The target is a BRCT domain-containing protein from Actinomycetes.

Target sequence: MVVESGAPTVFLLVGLTGSGKTTYAQRVLEPRGAVRLSVDEVVFERHGRYGVDYPENTYFEKEAPVVAELHERLAELVAEGRDVVWDHGLWPRKDREAMKALVESAGGRWRLLYFPVGRDELLRRLAERNARGDANALVVTPEALDDFFARFEEPQGEGEEMVEPGWF

Starting minibinder: MSEEERREREAQEIVFEYVRALKEGDAERLAEARRLLEEYEDLPSYDFYKDFIMRRIGYLLSQ

Predicted starting complex, target first:
Amino acid sequence: MVVESGAPTVFLLVGLTGSGKTTYAQRVLEPRGAVRLSVDEVVFERHGRYGVDYPENTYFEKEAPVVAELHERLAELVAEGRDVVWDHGLWPRKDREAMKALVESAGGRWRLLYFPVGRDELLRRLAERNARGDANALVVTPEALDDFFARFEEPQGEGEEMVEPGWF
Amino acid sequence: MSEEERREREAQEIVFEYVRALKEGDAERLAEARRLLEEYEDLPSYDFYKDFIMRRIGYLLSQ
């Protein structure tokens, strides 16, 4: 049996904003010494709020350099022997495979953590927002949500570990 | 500008229209933007656009 005590772990997180993904990283992984890398937080720190502090159609121009920089930072941290949390995206299977390859090429081990938020829970949140009925209510049709869930590449047979609600 | 770069810009415009239609609750514009975006499934960034849309939905539902 091979002991992996010296290789750093990179936690690859899959989950919607609001799934508990970031809270888990902050309350469980960071206190254990992992460095959390969040593309969204860096974009916010540099540029402010999406569609408020900069034109929304410039978002990808602002995000792309951050993604590249944080990939490099991830490799640096792994080379320094640090555990890392990658807290960004990863809904496409292709992106998950690319991140696994990046981690392995940097000399680390990966753990893929999946934070399910059930379709029924999202539909409940949507119904609650729609029931408010005010001018500020956002209307995401159930059909649009179902379409996204039908196209979501849920982790299956990818070495994923499911993180249940109430994990802390 | 290459054809791929032009198509990436076109897809990005559709993505932002999608998000705008989502925010405005306009089901017809949302369905049309979704349909149009499927024409760009071959682009290198297509999964990136889908991921961005998923993140926007999650953000809106967490408010």
């Amino acid at each position: 049996m091979v002991v992996e005590s010296g290789a750093p772990t990179v936690f690859l997180l899959v989950g919607l904003t609001g799934s508990g993904k970031t809270t888990y990283a902050q309350r469980v992984l960071e206190p254990r010494g992992a460095v959390r890398l969040s593309v969204d937080e860096v974009v916010f720190e540099r540029h402010g709020r999406y569609g408020v502090d900069y034109p929304e159609n410039t978002y990808f121009e602002k995000e792309a350099p951050v993604v590249a920089e944080l990939h490099e930072r991830l490799a640096e941290l792994v080379a320094e022997g640090r555990d890392v949390v990658w807290d960004h995206g990863l809904w496409p299977r292709k992106d998950r495979e690319a991140m696994k390859a990046l981690v392995e090429s940097a000399g680390g081990r990966w753990r893929l953590l999946y934070f399910p938020v059930g379709r029924d829970e999202l539909l409940r949140r949507l119904a609650e927002r729609n029931a408010r009925g005010d001018a500020n209510a956002l209307v995401v049709t159930p059909e649009a949500l179902d379409d996204f869930f039908a196209r979501f590449e849920e982790p299956q047979g990818e070495g994923e570990e499911m993180v249940e609600p109430g994990w802390f | 500008m290459s054809e791929e770069e032009r198509r990436e810009r076109e897809a990005q415009e559709i993505v932002f229209e999608y998000v705008r239609a989502l925010k405005e609750g306009d089901a017809e514009r949302l369905a049309e933007a979704r349909r149009l975006l499927e024409e760009y499934e071959d682009l290198p960034s297509y999964d990136f656009y889908k991921d961005f849309i998923m993140r926007r939905i999650g953000y809106l539902l967490s408010q």

All structures here are predicted, and every change in binding is calculated from them rather than measured.

What happens with Phe52Met, in the binder's third helix? The mutant is disfavored by the calculation. Phe52 nestles against the target's Tyr50, Tyr59 and Phe60, whereas the methionine version cannot be placed reliably on the target. This aromatic cluster probably suits a flat ring better than a flexible chain. The starting design remains the incumbent, the best design so far.

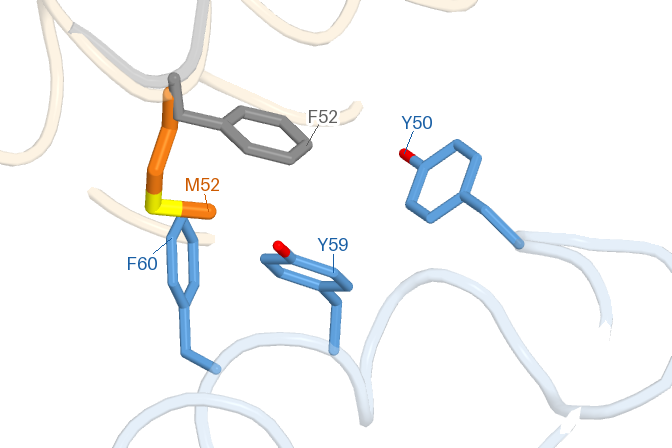
Phe52Met is overlaid on the earlier pose beside target Tyr50, Tyr59 and Phe60, with the old side chain gray, the new one orange and target residues blue. These views use one predicted model apiece and draw its polar contacts as dashes; only those that persist from model to model count as bonds in the text.

How do Leu30Tyr in the second helix and Met54Phe in the third fare together? The pair is predicted to be beneficial. Position 30 only grazes the target before and after. Met54 lies against target Leu16, Trp91 and Phe148, while Phe54 settles mainly on Phe148. A ring may suit that hydrophobic patch, though neither replacement can be credited alone. Both are carried forward.

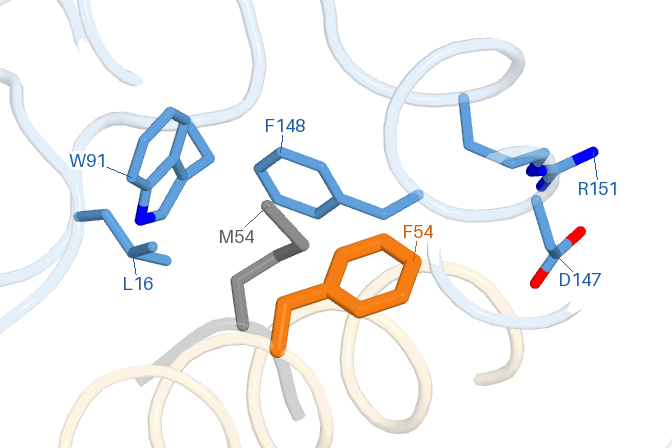
Met54Phe is shown with target Leu16, Trp91 and Phe148.

What does Arg55Trp do in the third helix? It is predicted to be deleterious and is dropped. Arg55 forms a salt bridge with target Glu63; tryptophan instead leans on target His88, Gly89 and Trp91, and the binder shifts. The new contacts apparently do not repay the lost charge pair and the displacement.

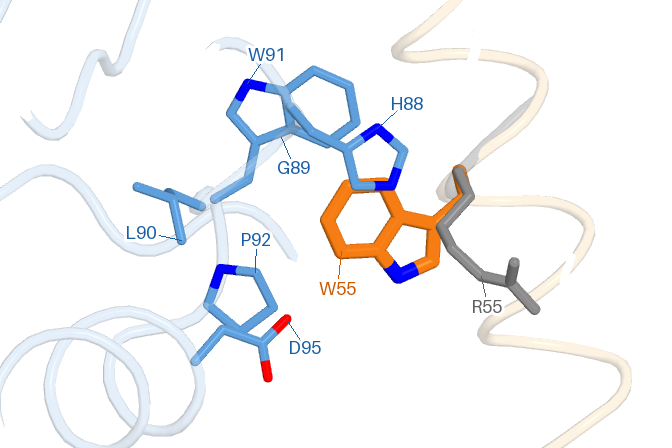
Arg55Trp appears near target His88, Gly89 and Trp91, with the old binder overlaid on the new pose.

What comes of combining Tyr46Phe, Asp51Ser and Tyr59Gln, all in the binder's third helix? The calculation disfavors this mutant, so the incumbent stays. Position 46 loses its hold on target Arg151, and Ser51 only brushes target Trp91, where aspartate rested. Gln59 draws closer to target Thr17. The losses may outweigh that gain, but this mutant cannot show which replacement is responsible.

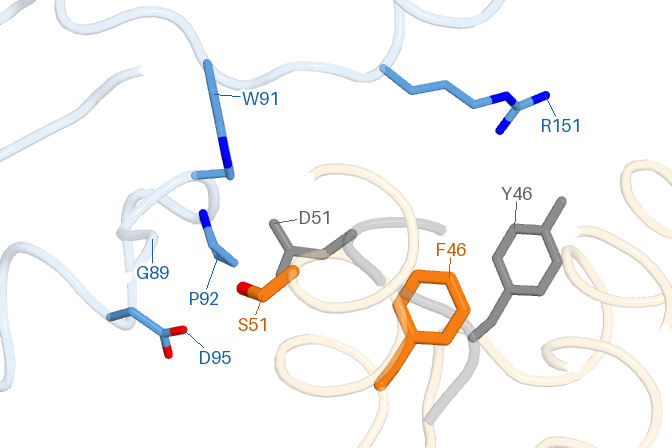
Asp51Ser and Tyr46Phe are shown with target Trp91, Pro92 and Arg151.

And if Asp51Ser is paired with Arg34Gln, in the second helix? The result is predicted to be neutral, and neither is adopted. Glutamine gives up Arg34's salt bridge to target Glu143, while position 51 trades target Trp91 for Phe152. Either both changes matter little, or a loss and a gain cancel.

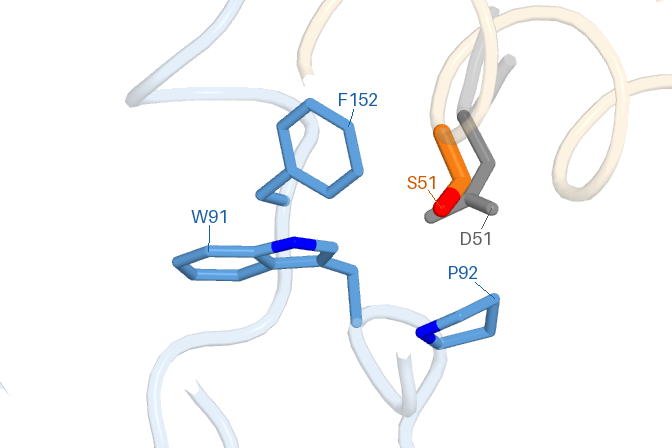
Asp51Ser is drawn beside target Trp91, Pro92 and Phe152.

How does a mutant with Arg34Tyr, Phe52Leu and Arg55Leu compare? It is strongly disfavored and is discarded. The replacements remove the arginines that pair with target Glu143 and Glu63, along with the ring facing the target's aromatic cluster. No dependable bound arrangement emerges, so the new contacts are unknown; losing several anchors at once is a plausible cause.

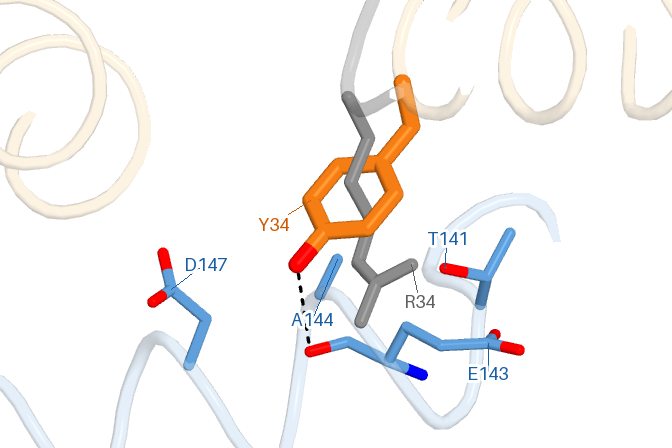
Arg34Tyr is shown near target Glu143, Ala144 and Asp147.

What does Asp51Ser do by itself? The calculation favors it, and it joins the incumbent. Serine sits against target Pro92 and Phe152 instead of Trp91. Elsewhere, binder Tyr30 reaches target Val140, and binder Glu41 pairs with target Arg151. A small, uncharged residue seems to suit these largely nonpolar surroundings. In hindsight, its companions in the earlier mutants probably masked its benefit.

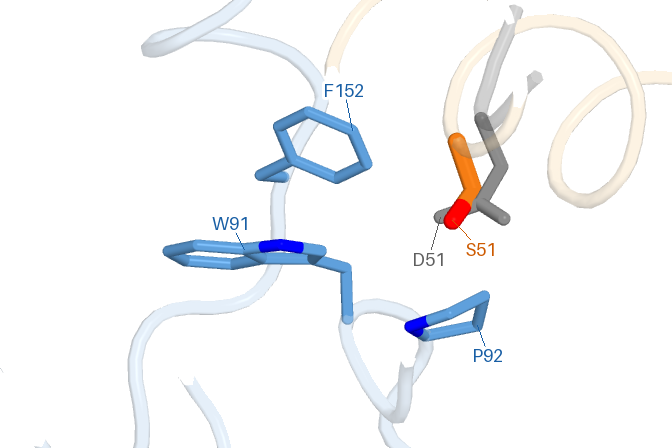
Asp51Ser appears with target Trp91, Pro92 and Phe152.

What follows from Glu13Gly and Arg20Lys in the first helix, together with Phe54Tyr? This mutant is predicted to be strongly deleterious and is set aside. Lys20 fails to keep arginine's salt bridge to target Glu56. Tyr54 meets target Arg151 but leaves Leu16, Leu122 and Phe149, which Phe54 touches in the incumbent, perhaps because a hydroxyl is costly to bury. Gly13 gives up only a faint contact with target Asn57, yet may loosen the helix. Any of these could contribute.

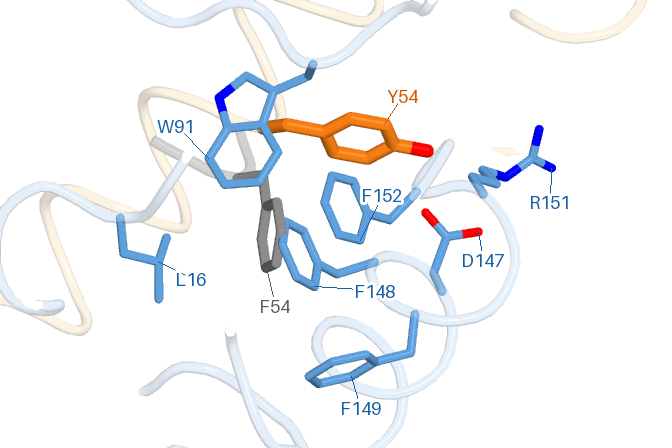
Phe54Tyr is shown among target Leu16, Trp91, Phe148, Phe149 and Arg151.

How does Lys50Met, in the third helix, fare? It is predicted to be beneficial and is kept. Lysine rests on target Phe148; methionine retains that contact and extends to target Arg151 and Phe152. An uncharged chain probably covers these rings better and avoids placing a positive charge near the arginine. The gain comes even though binder Glu41 loses its salt bridge to that arginine.

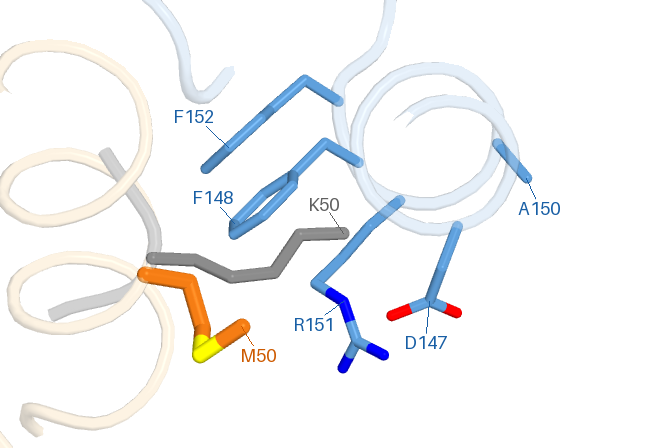
Lys50Met is drawn with target Phe148, Arg151 and Phe152.

What about Gln12Lys and Phe16Ile in the first helix, with Ile57Leu in the third? The calculation strongly disfavors the combination, leaving the incumbent in place. Position 12 touches target Phe60 either way. Phe16 spans target Glu56, Asn57, Tyr59 and Phe60, but the smaller isoleucine misses Asn57 and Tyr59. Leu57 keeps target Phe148 and loses Val140. Thinner packing at either site could explain the decline.

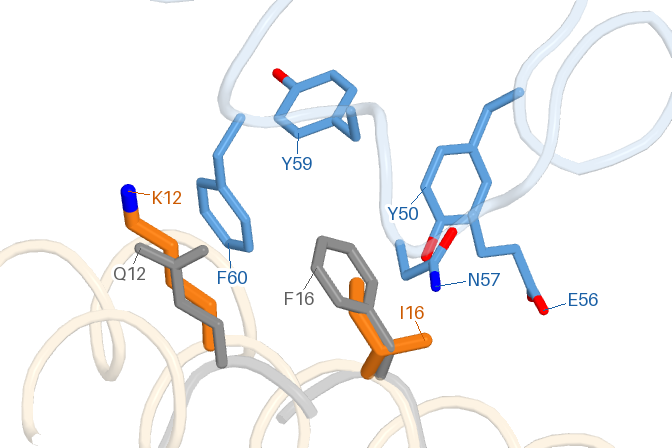
Phe16Ile and Gln12Lys appear beside target Glu56, Asn57, Tyr59 and Phe60.

What is the effect of Ala27Gly, in the second helix? It is predicted to be neutral, and alanine stays. Both residues merely skim target Val139, so the methyl group seems to add little to the interface.

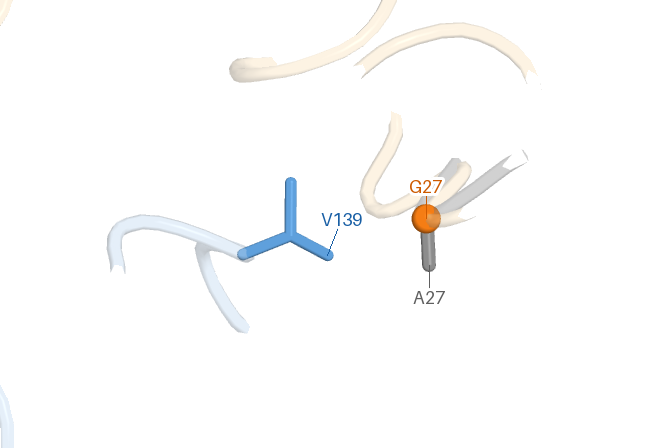
Ala27Gly is shown next to target Val139.

How does Arg34His compare with the incumbent? It is strongly disfavored by the calculation and is not kept. Here Arg34 lies along target Ala144, whereas histidine makes only glancing contact with target Asp147. That small difference hardly explains so large a penalty. A long, positive side chain may matter near the target's acidic Glu143 and Asp147, which would also fit the apparent cost of glutamine earlier.

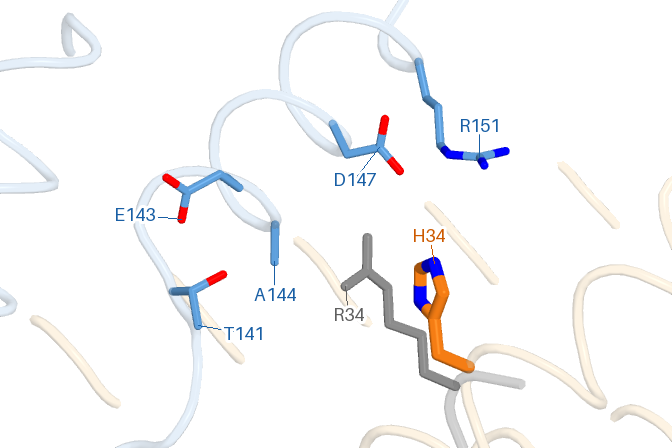
Arg34His is drawn near target Glu143, Ala144 and Asp147.

What happens when Gln12Lys is combined with Phe54Trp and, late in the third helix, Leu61Ile? The calculation favors this mutant, and it becomes the incumbent. Trp54 meets the same target residues as phenylalanine: Leu16, Trp91, Leu122, Phe148, Phe149 and Phe152. Lys12 stays on target Phe60, and Ile61 keeps target Leu122, Arg125 and Leu126 while releasing Leu138. The larger ring may fill its pocket more fully, but the contacts do not settle where the gain arises.

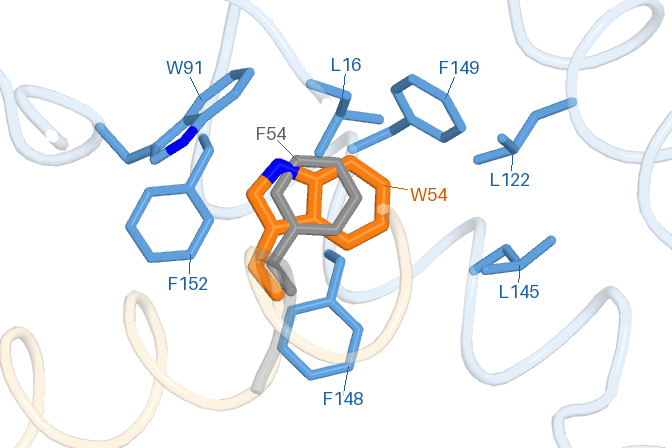
Phe54Trp is shown among target Leu16, Trp91, Leu122, Phe148, Phe149 and Phe152.

What does Phe52Met do in this new background? It is predicted to be strongly deleterious, so phenylalanine stays. Without the ring against target Tyr50, Tyr59 and Phe60, the binder again has no trustworthy placement. The gains made elsewhere seem unable to substitute for this anchor.

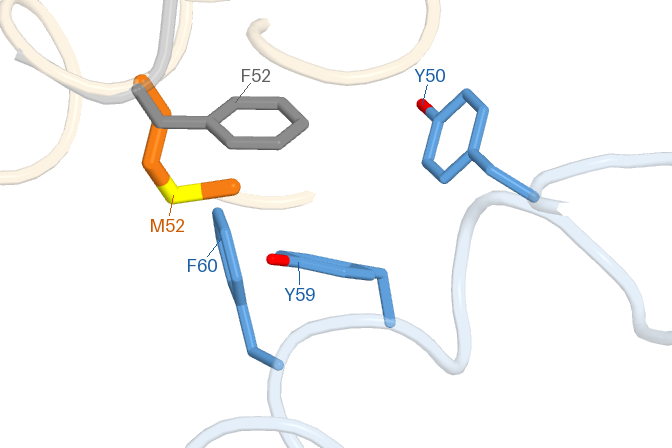
Phe52Met is overlaid on the earlier pose, with target Tyr50, Tyr59 and Phe60.

What comes of Met50Leu? The calculation is indifferent to it, and methionine is retained. Leucine covers the same target residues, Phe148, Arg151 and Phe152, suggesting that this site asks for a medium-sized nonpolar chain and has no special need for sulfur.

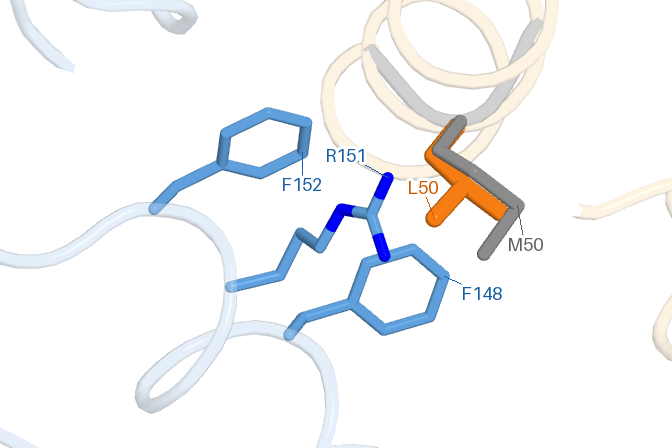
Met50Leu appears with target Phe148, Arg151 and Phe152.

How does Trp54Gly fare? This replacement is strongly disfavored, and tryptophan remains. Where the indole reaches across the hydrophobic pocket, glycine scarcely meets target Leu16, Trp91 and Phe148. Binder Leu22 also comes away from target Leu138 and Val139. An emptied pocket is the likely cause, perhaps compounded by a more flexible helix.

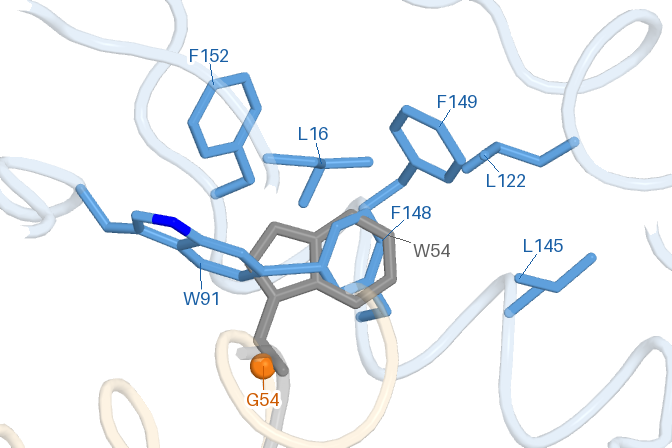
Trp54Gly is drawn among target Leu16, Trp91, Leu122, Phe148, Phe149 and Phe152.

The best design overall carries Gln12Lys, Leu30Tyr, Lys50Met, Asp51Ser, Met54Trp and Leu61Ile. It is strongly favored over the start by the calculation, and its interface is predicted with confidence.

Final sequence: MSEEERREREAKEIVFEYVRALKEGDAERYAEARRLLEEYEDLPSYDFYMSFIWRRIGYLISQ

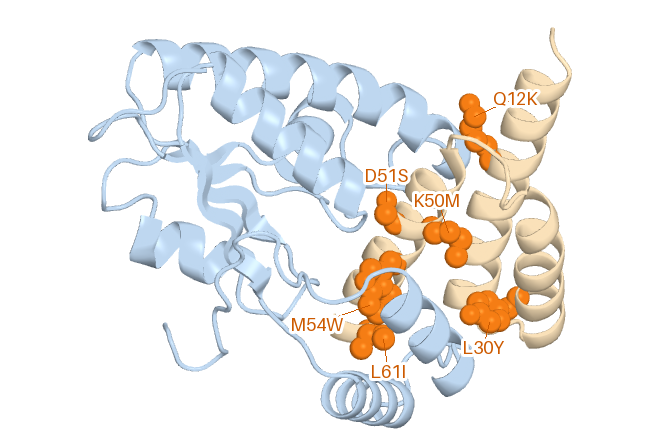
The final complex shows the target in pale blue and the binder in pale orange, with side chains that differ from the start as orange spheres.

Against this target, the predictions favor a binder whose third helix presents aromatic anchors: phenylalanine at 52 for the target's Tyr50, Tyr59 and Phe60, and tryptophan or phenylalanine at 54 for the pocket around target Trp91 and Phe148. Beside them, they favor methionine or leucine at 50 and a small, uncharged serine at 51. They also favor arginine at binder positions 34 and 55, which in the final design pair with target Asp147 and Glu63, respectively. Binder Phe16, on the aromatic cluster, and Arg20, opposite target Glu56, look worth keeping, although the evidence comes only from combined replacements.

The predictions argue against trading the ring at 52 for an aliphatic chain, leaving the pocket at 54 empty, placing lysine at 50 or aspartate at 51, and giving up the arginines that face the target's acidic residues. Less certainly, they also argue against a tyrosine hydroxyl at 54.